Antibody variants against an Arm DNA-binding domain

The surface this antibody covers is a patch of beta strands and neighbouring loops on an Arm DNA-binding domain-containing protein from Burkholderiales. It includes a turn made of serines, proline and glycine, a loop of small nonpolar residues, and tyrosines lying near charged side chains.

Target sequence: MSSRSLHRLNAVKVTKEVAPGYHADGGGLYLQISPSGSRSWIFRFTLAKRSREMGLGPLSAISLAEARSEAARCRKLLLNGVDPIDDRKTRVGHYCAKA

Starting antibody Fv: VH: QVQLVQSGAEVKKPGSSVKVSCKASGYTFTSLDINWVRQAPGQGLEYLGIILPELGLTNYNEKFKGRVTITADKSTSTAYMELSSLRSEDTAVYYCARPKDDSSPKDWGLSVWGQGTMVTVSS VL: DVVMTQSPLSLPVTLGQPASISCRSSQSLLDDFGRTYLYWFQQRPGQSPRRLIYQASNRDSGVPDRFSGSGSGTDFTLKISRVEAEDVGVYYCMQQRQSPYTFGQGTKLEIK

This is the structural model for those sequences.
């Protein structure tokens, strides 16, 4: 049995689960299912005693494996005291400025 | 107004099946899940299951595994709950219910209820 | 399954007096986001259930302010500050923390 609370979801569960809510994969990664059946990846974290969450994208565009990779990247940012939401805003703002 | 209108009362013999309908109006039928709940006379509420009409995906309370089937007909905006191998303890009012809307988790509960369908199982 | 236990099951109350209904869950209803998946419903005689309280303490639209919900974790309370004749009915707590959703046994409120 894994000694970590990571990787609690699997490919079958992410496509077949119907209950609305947040379904944890571990390490701050969740699959959000809405009443319409929309499935989106959410990363939740705490930084400076403040809890925040950010959307990582829909399941239709972002696989379970891809969501896990992005969650891992976000956790590394947090280890260095960097807010993943602020990091994404800087990168998004940079792209928009170049457009 | 948004409504869930259910089929009329039914009297059934033990061992038979019943299929209760729930017709949706006032919103896009495929945009929200439909839930089924029952209530035996003088007793509490009991959850049966859920359907996502757009995808046809269902989840059932394991207590009713193998006896309950929930379906949806997109062309008529109608959900159905069928319960087979009926027993006297299946005598209950059967409700369909849905969330208010899809916008926020607080609105995802059982906010809009049908009027209920009495199903009586007697010999 | 999460077991929901209500007390009392029968609650006769004098008109104009307060009423209090307890609900206990076999597991915590609090998620990692600080949301509490405890809901209160009222069922008047001959009617469908009506949601009163969502997420333990928030009144639904159109619910009179004499109704209030409180509690966290596993212990919850619905209070009616002054019971009116229209409050007669059965009150249910329900959890939406995990499938299957489960309800308490109900509390029948009657006027003495």
């Amino acid at each position: 049995m894994s000694s970590r609370s990571l990787h609690r979801l699997n490919a079958v569960k992410v496509t077949k689960e119907v209950a609305p809510g947040y379904h944890a994969d571990g390490g701050g990664l969740y699959l959000q299912i809405s009443p319409s059946g929309s499935r989106s990846w959410i990363f939740r974290f705490t930084l400076a005693k403040r809890s925040r969450e950010m959307g990582l994208g829909p399941l239709s565009a972002i696989s379970l494996a891809e969501a896990r990779s992005e969650a891992a990247r976000c956790r590394k940012l947090l280890l260095n005291g960097v807010d993943p939401i602020d990091d994404r805003k800087t990168r998004v703002g940079h792209y928009c400025a170049k457009a | 107004q948004v409504q869930l209108v259910q089929s009329g009362a039914e009297v059934k013999k033990p061992g038979s099946s019943v299929k209760v309908s729930c017709k949706a109006s006032g919103y896009t039928f495929t945009s929200l899940d439909i839930n089924w709940v029952r209530q035996a006379p003088g007793q509490g509420l009991e959850y049966l299951g859920i359907i996502l009409p757009e995808l046809g995906l269902t989840n059932y309370n394991e207590k009713f595994k193998g006896r309950v089937t929930i379906t949806a007909d997109k062309s008529t905006s109608t959900a159905y709950m069928e319960l087979s191998s009926l027993r006297s303890e299946d005598t209950a009012v059967y409700y369909c219910a849905r969330p208010k809307d899809d916008s926020s988790p607080k609105d995802w509960g059982l906010s809009v209820w049908g009027q209920g369908t009495m199903v009586t199982v007697s010999s | 399954d999460v077991v929901m236990t209500q007390s009392p099951l029968s609650l006769p109350v004098t008109l104009g007096q307060p009423a209090s209904i307890s609900c206990r869950s076999s597991q915590s209803l609090l998620d990692d986001f600080g949301r509490t998946y405890l809901y209160w419903f009222q069922q008047r005689p001959g009617q469908s259930p009506r949601r009163l309280i969502y997420q333990a303490s928030n009144r639904d639209s159109g619910v009179p302010d004499r109704f209030s919900g409180s509690g966290s974790g596993t212990d919850f309370t619905l209070k009616i500050s002054r019971v009116e004749a229209e409050d007669v009915g059965v009150y249910y707590c329900m959890q939406q923390r995990q499938s299957p959703y489960t309800f308490g046994q109900g509390t029948k409120l009657e006027i003495k």

Residues are numbered sequentially along each chain, without an antibody numbering scheme. Every structure here is a computed model, and every outcome is a prediction drawn from such models, with nothing measured. Each round makes one or two mutations in the template, meaning the best design so far, and is judged against it.

1. Would heavy-chain D33P leave the antibody binding any differently from the template? Yes, more weakly, by prediction. In the template, this CDR-H1 aspartate rests against target P35, and their backbones share a hydrogen bond. Proline has no backbone NH to donate, and its ring restricts the shape of the chain, so it probably cannot preserve that arrangement. The variant has no reliable modelled position on the target, which leaves this explanation an inference. The aspartate stays.

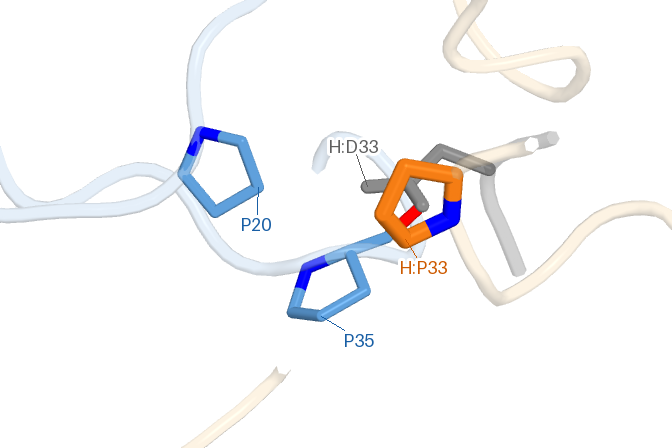
Heavy-chain D33P is laid onto the template's pose beside target P20 and P35, with the old side chain gray, the new one orange and target residues blue. In every panel, a dashed line is a polar contact in that particular model; only those that persist from model to model count as bonds in the text.

2. Do heavy-chain S31D and D102G together affect how the antibody binds? They seem to: predicted binding weakens. Heavy-chain S31, in CDR-H1, only grazes target P35 and S36, whereas heavy-chain D102, in CDR-H3, hydrogen bonds to target S34 and S36. Glycine has no side chain to make those bonds, which is a plausible cause. But the variant cannot be placed with confidence, and the effects of the two mutations cannot be separated. Neither is kept.

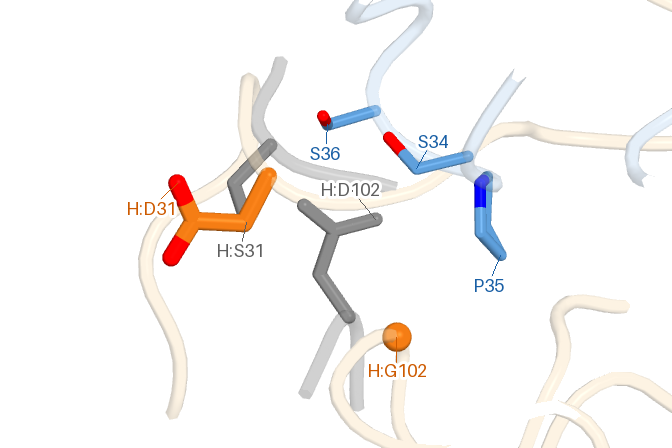
Heavy-chain S31D and D102G are shown with target S34, P35 and S36.

3. Is binding better after heavy-chain S31G, or not? It is not; the prediction is worse. The serine makes only glancing contact with target P35 and S36, and the glycine variant gives no trustworthy complex, so the contacts explain little. One possibility is that glycine makes CDR-H1 more flexible, raising the cost of holding it in a binding shape. The template is unchanged.

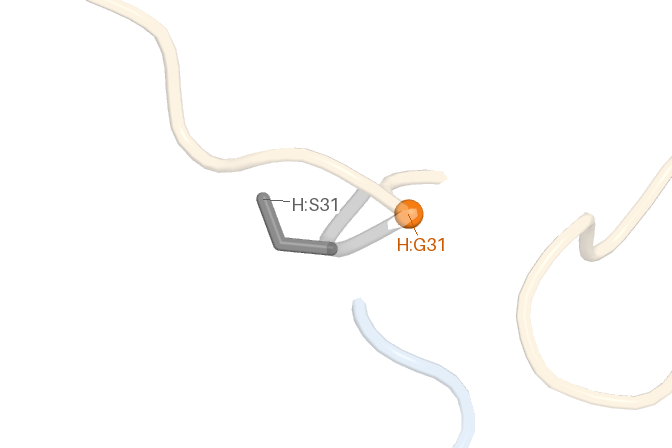
Heavy-chain S31G is shown, with no target residue near enough to draw.

4. Would heavy-chain L32T with light-chain D32I make the antibody bind any differently? Yes, it is predicted to bind more weakly. The CDR-H1 leucine just brushes target P35 and S36. The CDR-L1 aspartate does more, lying against target Y30 and hydrogen bonding to it, while its backbone bonds to target R44. An isoleucine side chain cannot hydrogen bond to the tyrosine, which may account for the decline, though the threonine could also contribute. How the variant sits is uncertain, and both mutations are dropped.

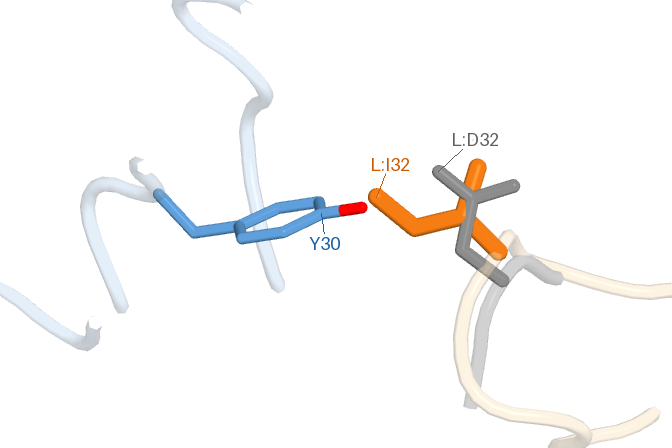
Light-chain D32I is laid onto the template's pose beside target Y30.

5. Does light-chain F33D affect binding? It seems to: modelled binding weakens. This CDR-L1 phenylalanine nestles among target Y22, Y30, R44 and E53, where its ring can cover both aromatic surfaces and the carbon stems of charged side chains. Aspartate might look like a partner for the arginine, but it is small, costly to strip of water, and liable to be repelled by the glutamate. These are likely reasons only, as no dependable pose emerges. The phenylalanine remains.

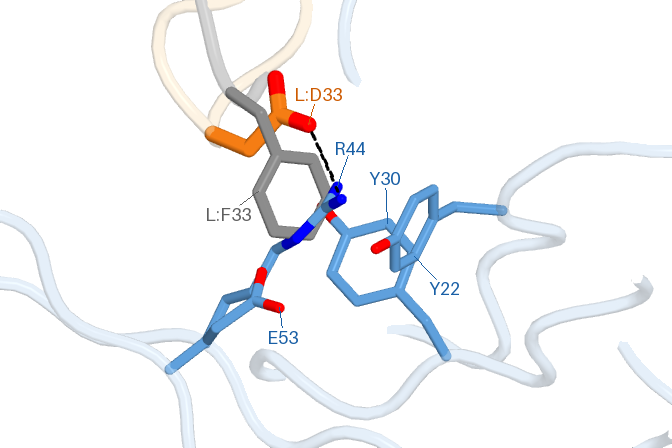
Light-chain F33D is shown with target Y22, Y30, R44 and E53.

6. Is binding better after light-chain F33I, or not? No, it is computed to be worse. Isoleucine offers the same patch of target Y22, Y30, R44 and E53 a nonpolar side chain, yet the model cannot settle on a position for this variant either. Taken with the aspartate result, this suggests that hydrophobicity alone is insufficient and that the patch suits the reach and flat face of a ring. The template keeps its phenylalanine.

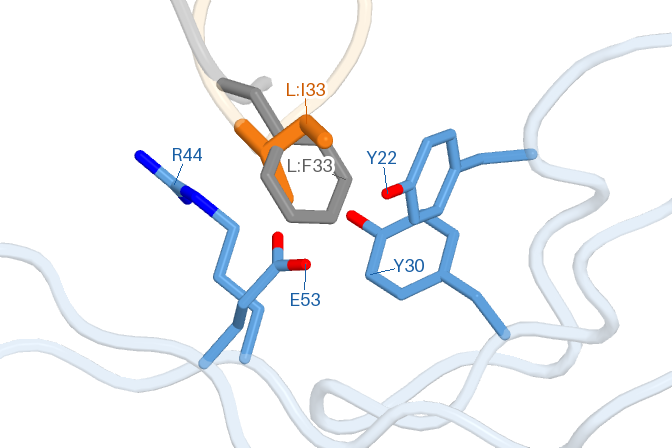
Light-chain F33I is shown with target Y22, Y30, R44 and E53.

7. Would heavy-chain D102Y change how tightly the antibody holds the target? Yes, the predicted hold is weaker. The aspartate's compact carboxylate hydrogen bonds to target S34 and to both the side chain and backbone of target S36. Tyrosine can hydrogen bond too, but its hydroxyl lies at the far end of a bulky ring and probably cannot meet the same partners. The variant's own contacts are uncertain, and it is set aside.

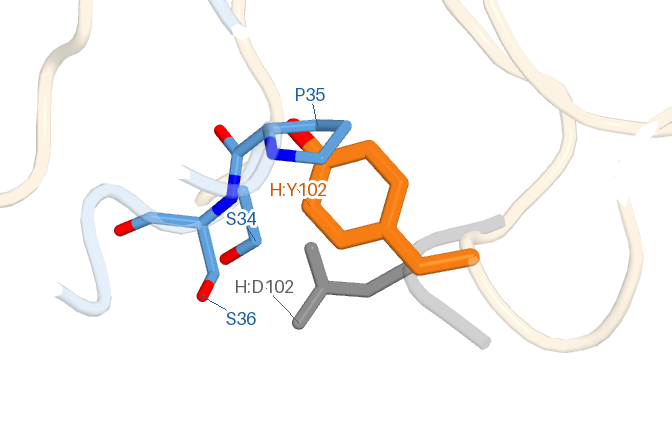
Heavy-chain D102Y is laid onto the template's pose beside target S34, P35 and S36.

8. Does heavy-chain E54N affect how the antibody binds? It seems to: predicted binding improves. Neither glutamate nor asparagine makes a lasting contact with the target from this CDR-H2 position, so direct contacts do not explain the gain. Removing a negative charge near the interface or altering the loop's preferred shape might be responsible. The mutation is carried forward in the new template.

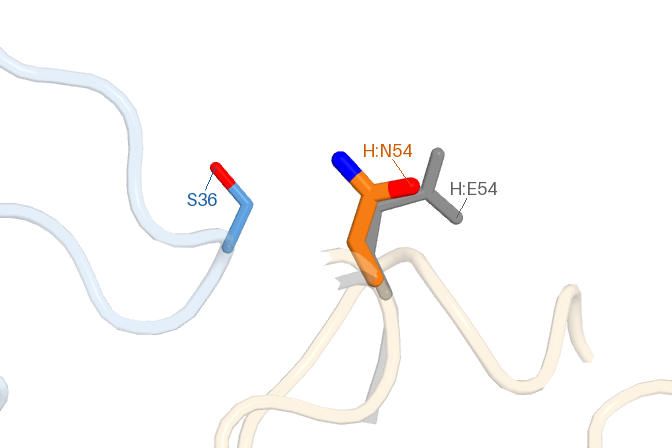
Heavy-chain E54N is shown with target S36.

9. Is binding better after heavy-chain D102W, or not? It is not; it is expected to be worse. Tryptophan replaces the carboxylate that bonds to target S34 and S36 with a large, mostly nonpolar ring system, and no convincing complex results. Together with the tyrosine variant, and less directly the pair containing glycine, this suggests that a short polar side chain suits this side of the target's turn. The aspartate is retained.

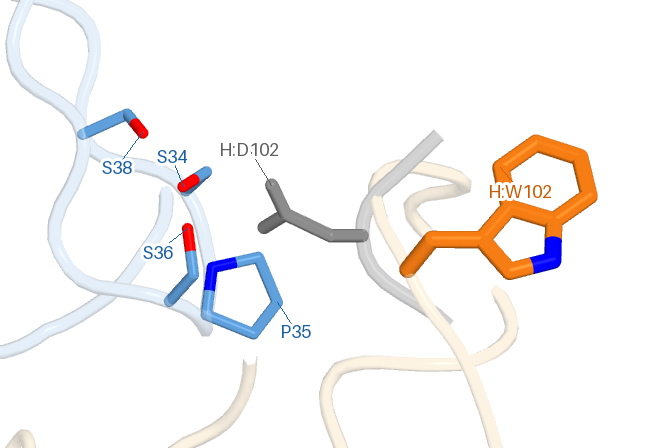
Heavy-chain D102W is shown with target S34, P35, S36 and S38.

10. Would heavy-chain D33N leave the antibody binding any differently from the template? Yes, far more strongly, according to the prediction. Unlike proline, asparagine can keep the backbone hydrogen bond to target P35, and it does so while shedding the aspartate's charge. Nearby, heavy-chain S31 gains a backbone bond with target S36, and heavy-chain L55 settles against target G37. Heavy-chain D102 gives up hydrogen bonds to target S34 and S36 and leans on target P35 instead. A reasonable inference is that a neutral amide is easier than a carboxylate to bury beside the target's proline. This variant becomes the template.

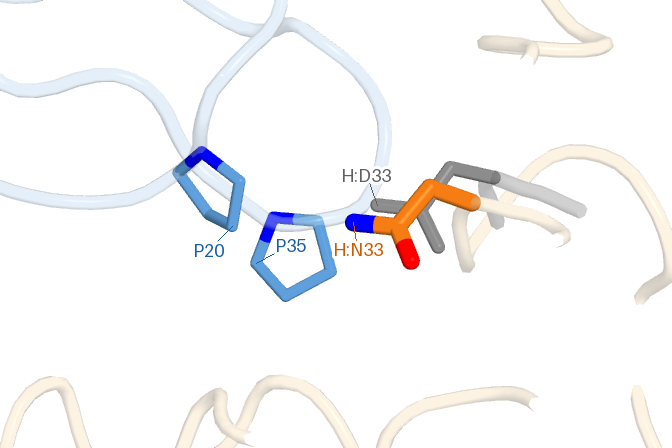
Heavy-chain D33N is shown with target P20 and P35.

11. Does heavy-chain L110I affect binding? It doesn't appear to, as the prediction is about the same. This CDR-H3 position has no persistent contact with the target as either leucine or isoleucine. Exchanging nonpolar side chains of equal size there presumably disturbs little. With no advantage to the change, the leucine stays.

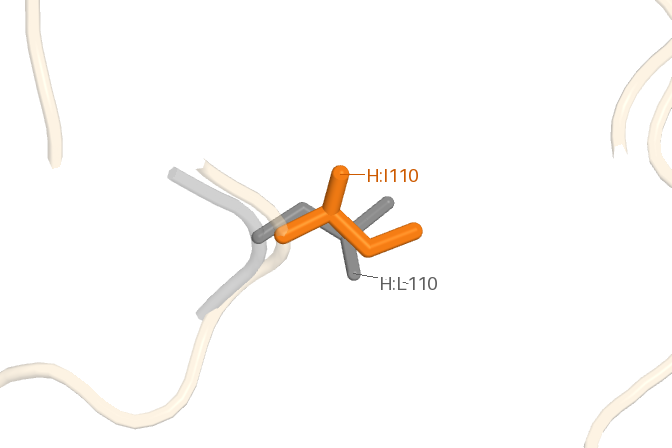
Heavy-chain L110I is shown, with no target residue within drawing range.

12. Is binding better after heavy-chain P105R, or not? No, it is predicted to be far worse. The CDR-H3 proline lies against target Y22, whereas arginine only skims target Y22 and Q32. New hydrogen bonds link heavy-chain N33 and N54 to the target's turn, and light-chain R35 to target Y22, but the contacts that heavy-chain S31, L55 and D102 gain in round 10 disappear. Proline probably supplies both a snug surface for the tyrosine ring and stiffness for the loop, and the new bonds seem unable to compensate. The mutation is discarded.

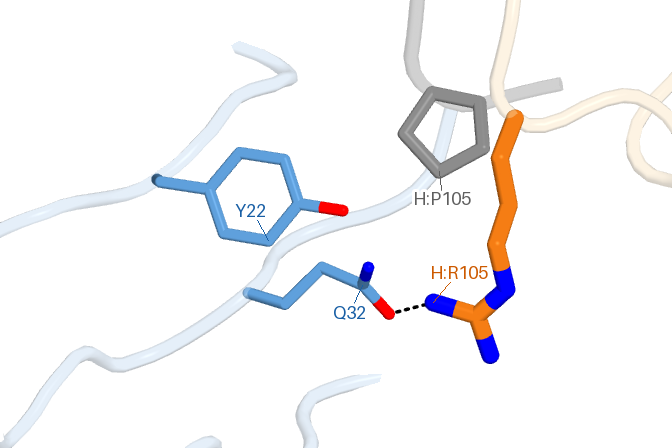
Heavy-chain P105R is shown with target Y22 and Q32.

13. Would light-chain S99L make the antibody bind any differently? Yes, more strongly in the model. The CDR-L3 serine scarcely reaches target A19, while the longer leucine sits against it. Covering the alanine's methyl group with a nonpolar side chain is the likely benefit, even though heavy-chain L57 loses contact with target V18, and heavy-chain W108 with target G21. The leucine joins the template.

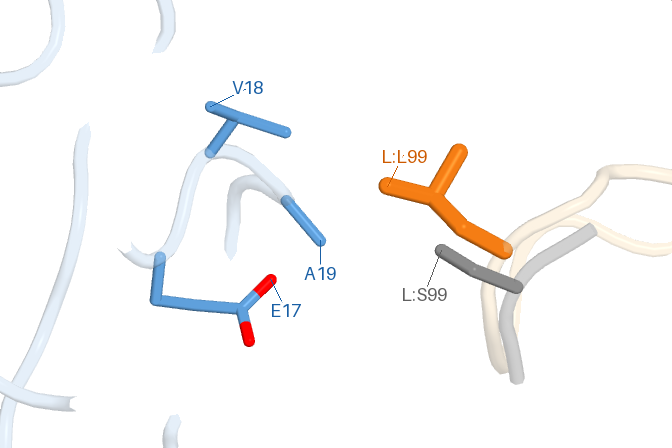
Light-chain S99L is shown with target E17, V18 and A19.

14. Do heavy-chain G56D and light-chain R35N together affect binding? They seem to: computed binding improves. Heavy-chain position 56, in CDR-H2, has no stable target contact before or after. Light-chain R35, in CDR-L1, forms a salt bridge with target E53 in the starting design, but in this template it merely grazes target Y22, as does the asparagine. The differences lie elsewhere: heavy-chain N33 and L57 close against target P35 and V18 respectively, and heavy-chain D102 trades its contact with target P35 for a hydrogen bond to target S34. Heavy-chain S31 loses its backbone bond to target S36. The benefit looks indirect and cannot be assigned to either mutation alone. Both are carried forward.

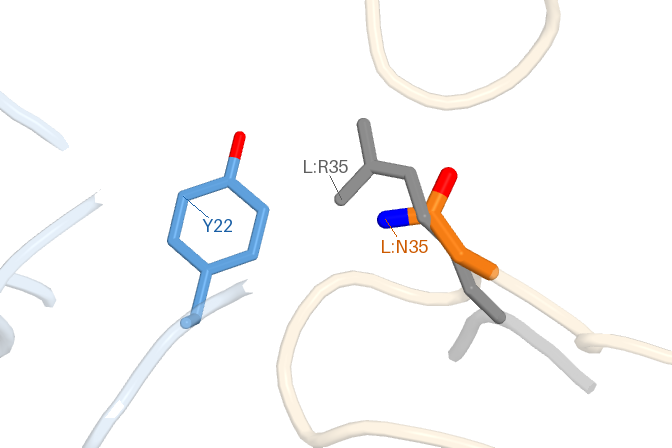
Light-chain R35N is shown with target Y22.

15. Is binding better after heavy-chain D101V, or not? It is not; the predicted loss is large. This CDR-H3 aspartate only brushes target P35, and valine makes no consistent contact. Its neighbour, heavy-chain D102, however, loses hydrogen bonds to target S34 and the backbone of target S36, and heavy-chain L52 parts from target G37. Valine is nonpolar and branches close to the backbone, so it may distort the loop that presents the neighbouring aspartate. The template stands.

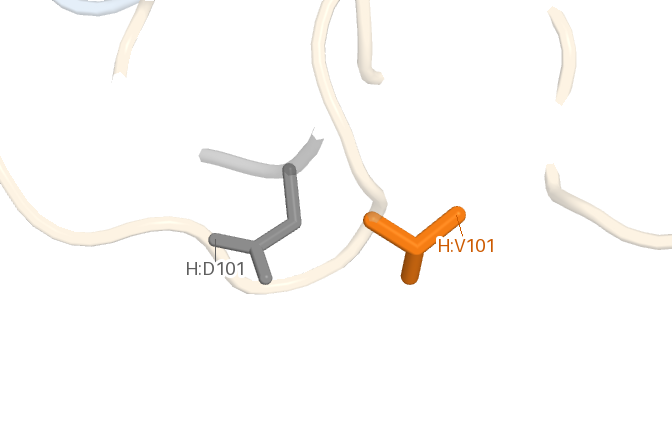
Heavy-chain D101V is shown, with no target residue close enough to include.

16. Would heavy-chain D101S leave the antibody binding any differently from the template? No, essentially no differently, by prediction. Serine touches target P35 as lightly as aspartate does. Set beside the valine result, this suggests that the negative charge is dispensable and that a small polar residue is enough to support the loop. The template keeps its aspartate.

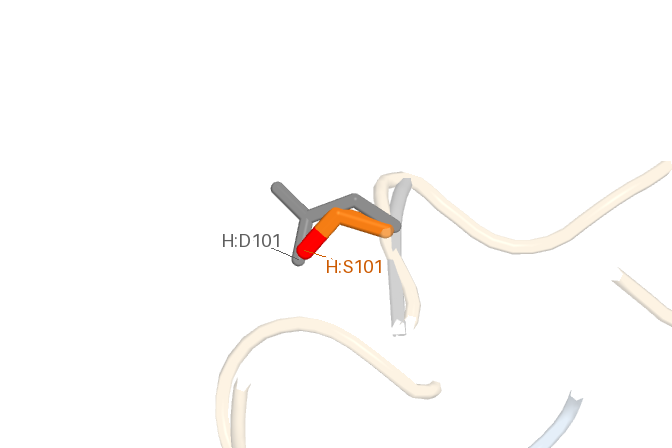
Heavy-chain D101S is shown, with no target residue near enough to draw.

The best design of the series is the one from round 14, carrying heavy-chain D33N, E54N and G56D with light-chain R35N and S99L. It is predicted to bind far better than the starting design, and its interface is modelled with confidence.

Final antibody Fv: VH: QVQLVQSGAEVKKPGSSVKVSCKASGYTFTSLNINWVRQAPGQGLEYLGIILPNLDLTNYNEKFKGRVTITADKSTSTAYMELSSLRSEDTAVYYCARPKDDSSPKDWGLSVWGQGTMVTVSS VL: DVVMTQSPLSLPVTLGQPASISCRSSQSLLDDFGNTYLYWFQQRPGQSPRRLIYQASNRDSGVPDRFSGSGSGTDFTLKISRVEAEDVGVYYCMQQRQLPYTFGQGTKLEIK

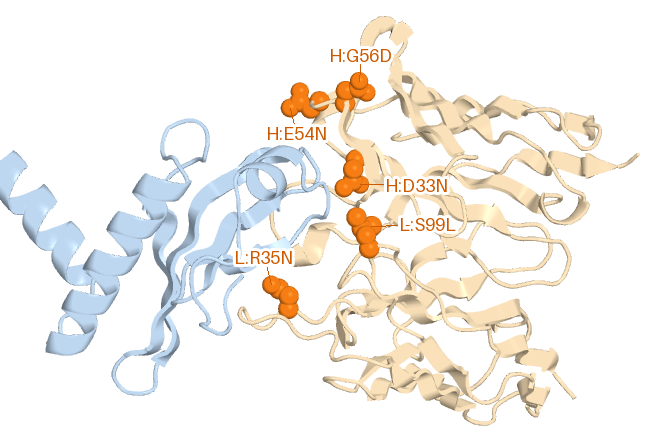
The whole final complex is shown with the target pale blue, the antibody pale orange and the side chains that differ from the start as orange spheres.

What, then, does this target want from a binder? The predictions favor a close fit around the target's turn from S34 to G37. Heavy-chain position 33 does best with a neutral asparagine whose backbone can bond to target P35, and heavy-chain position 102 with a short aspartate facing the serines. Heavy-chain W108 also spreads across the target from P20 and G21 to P35, although no round tests it.

Around that centre, the predictions favor an aromatic ring at light-chain 33, proline at heavy-chain 105 against target Y22, and leucine at light-chain 99 over target A19. Light-chain D32 offers a polar partner to target Y30, though it is changed only as part of a pair, and the untested heavy-chain L52 and L57 cover target V18. At the edges, the models prefer asparagine at heavy-chain 54, a small polar residue at heavy-chain 101, and heavy-chain D56 together with light-chain N35. They argue against proline at heavy-chain 33, glycine at heavy-chain 31, valine at heavy-chain 101, bulky aromatics at heavy-chain 102, arginine at heavy-chain 105, and giving up the ring at light-chain 33.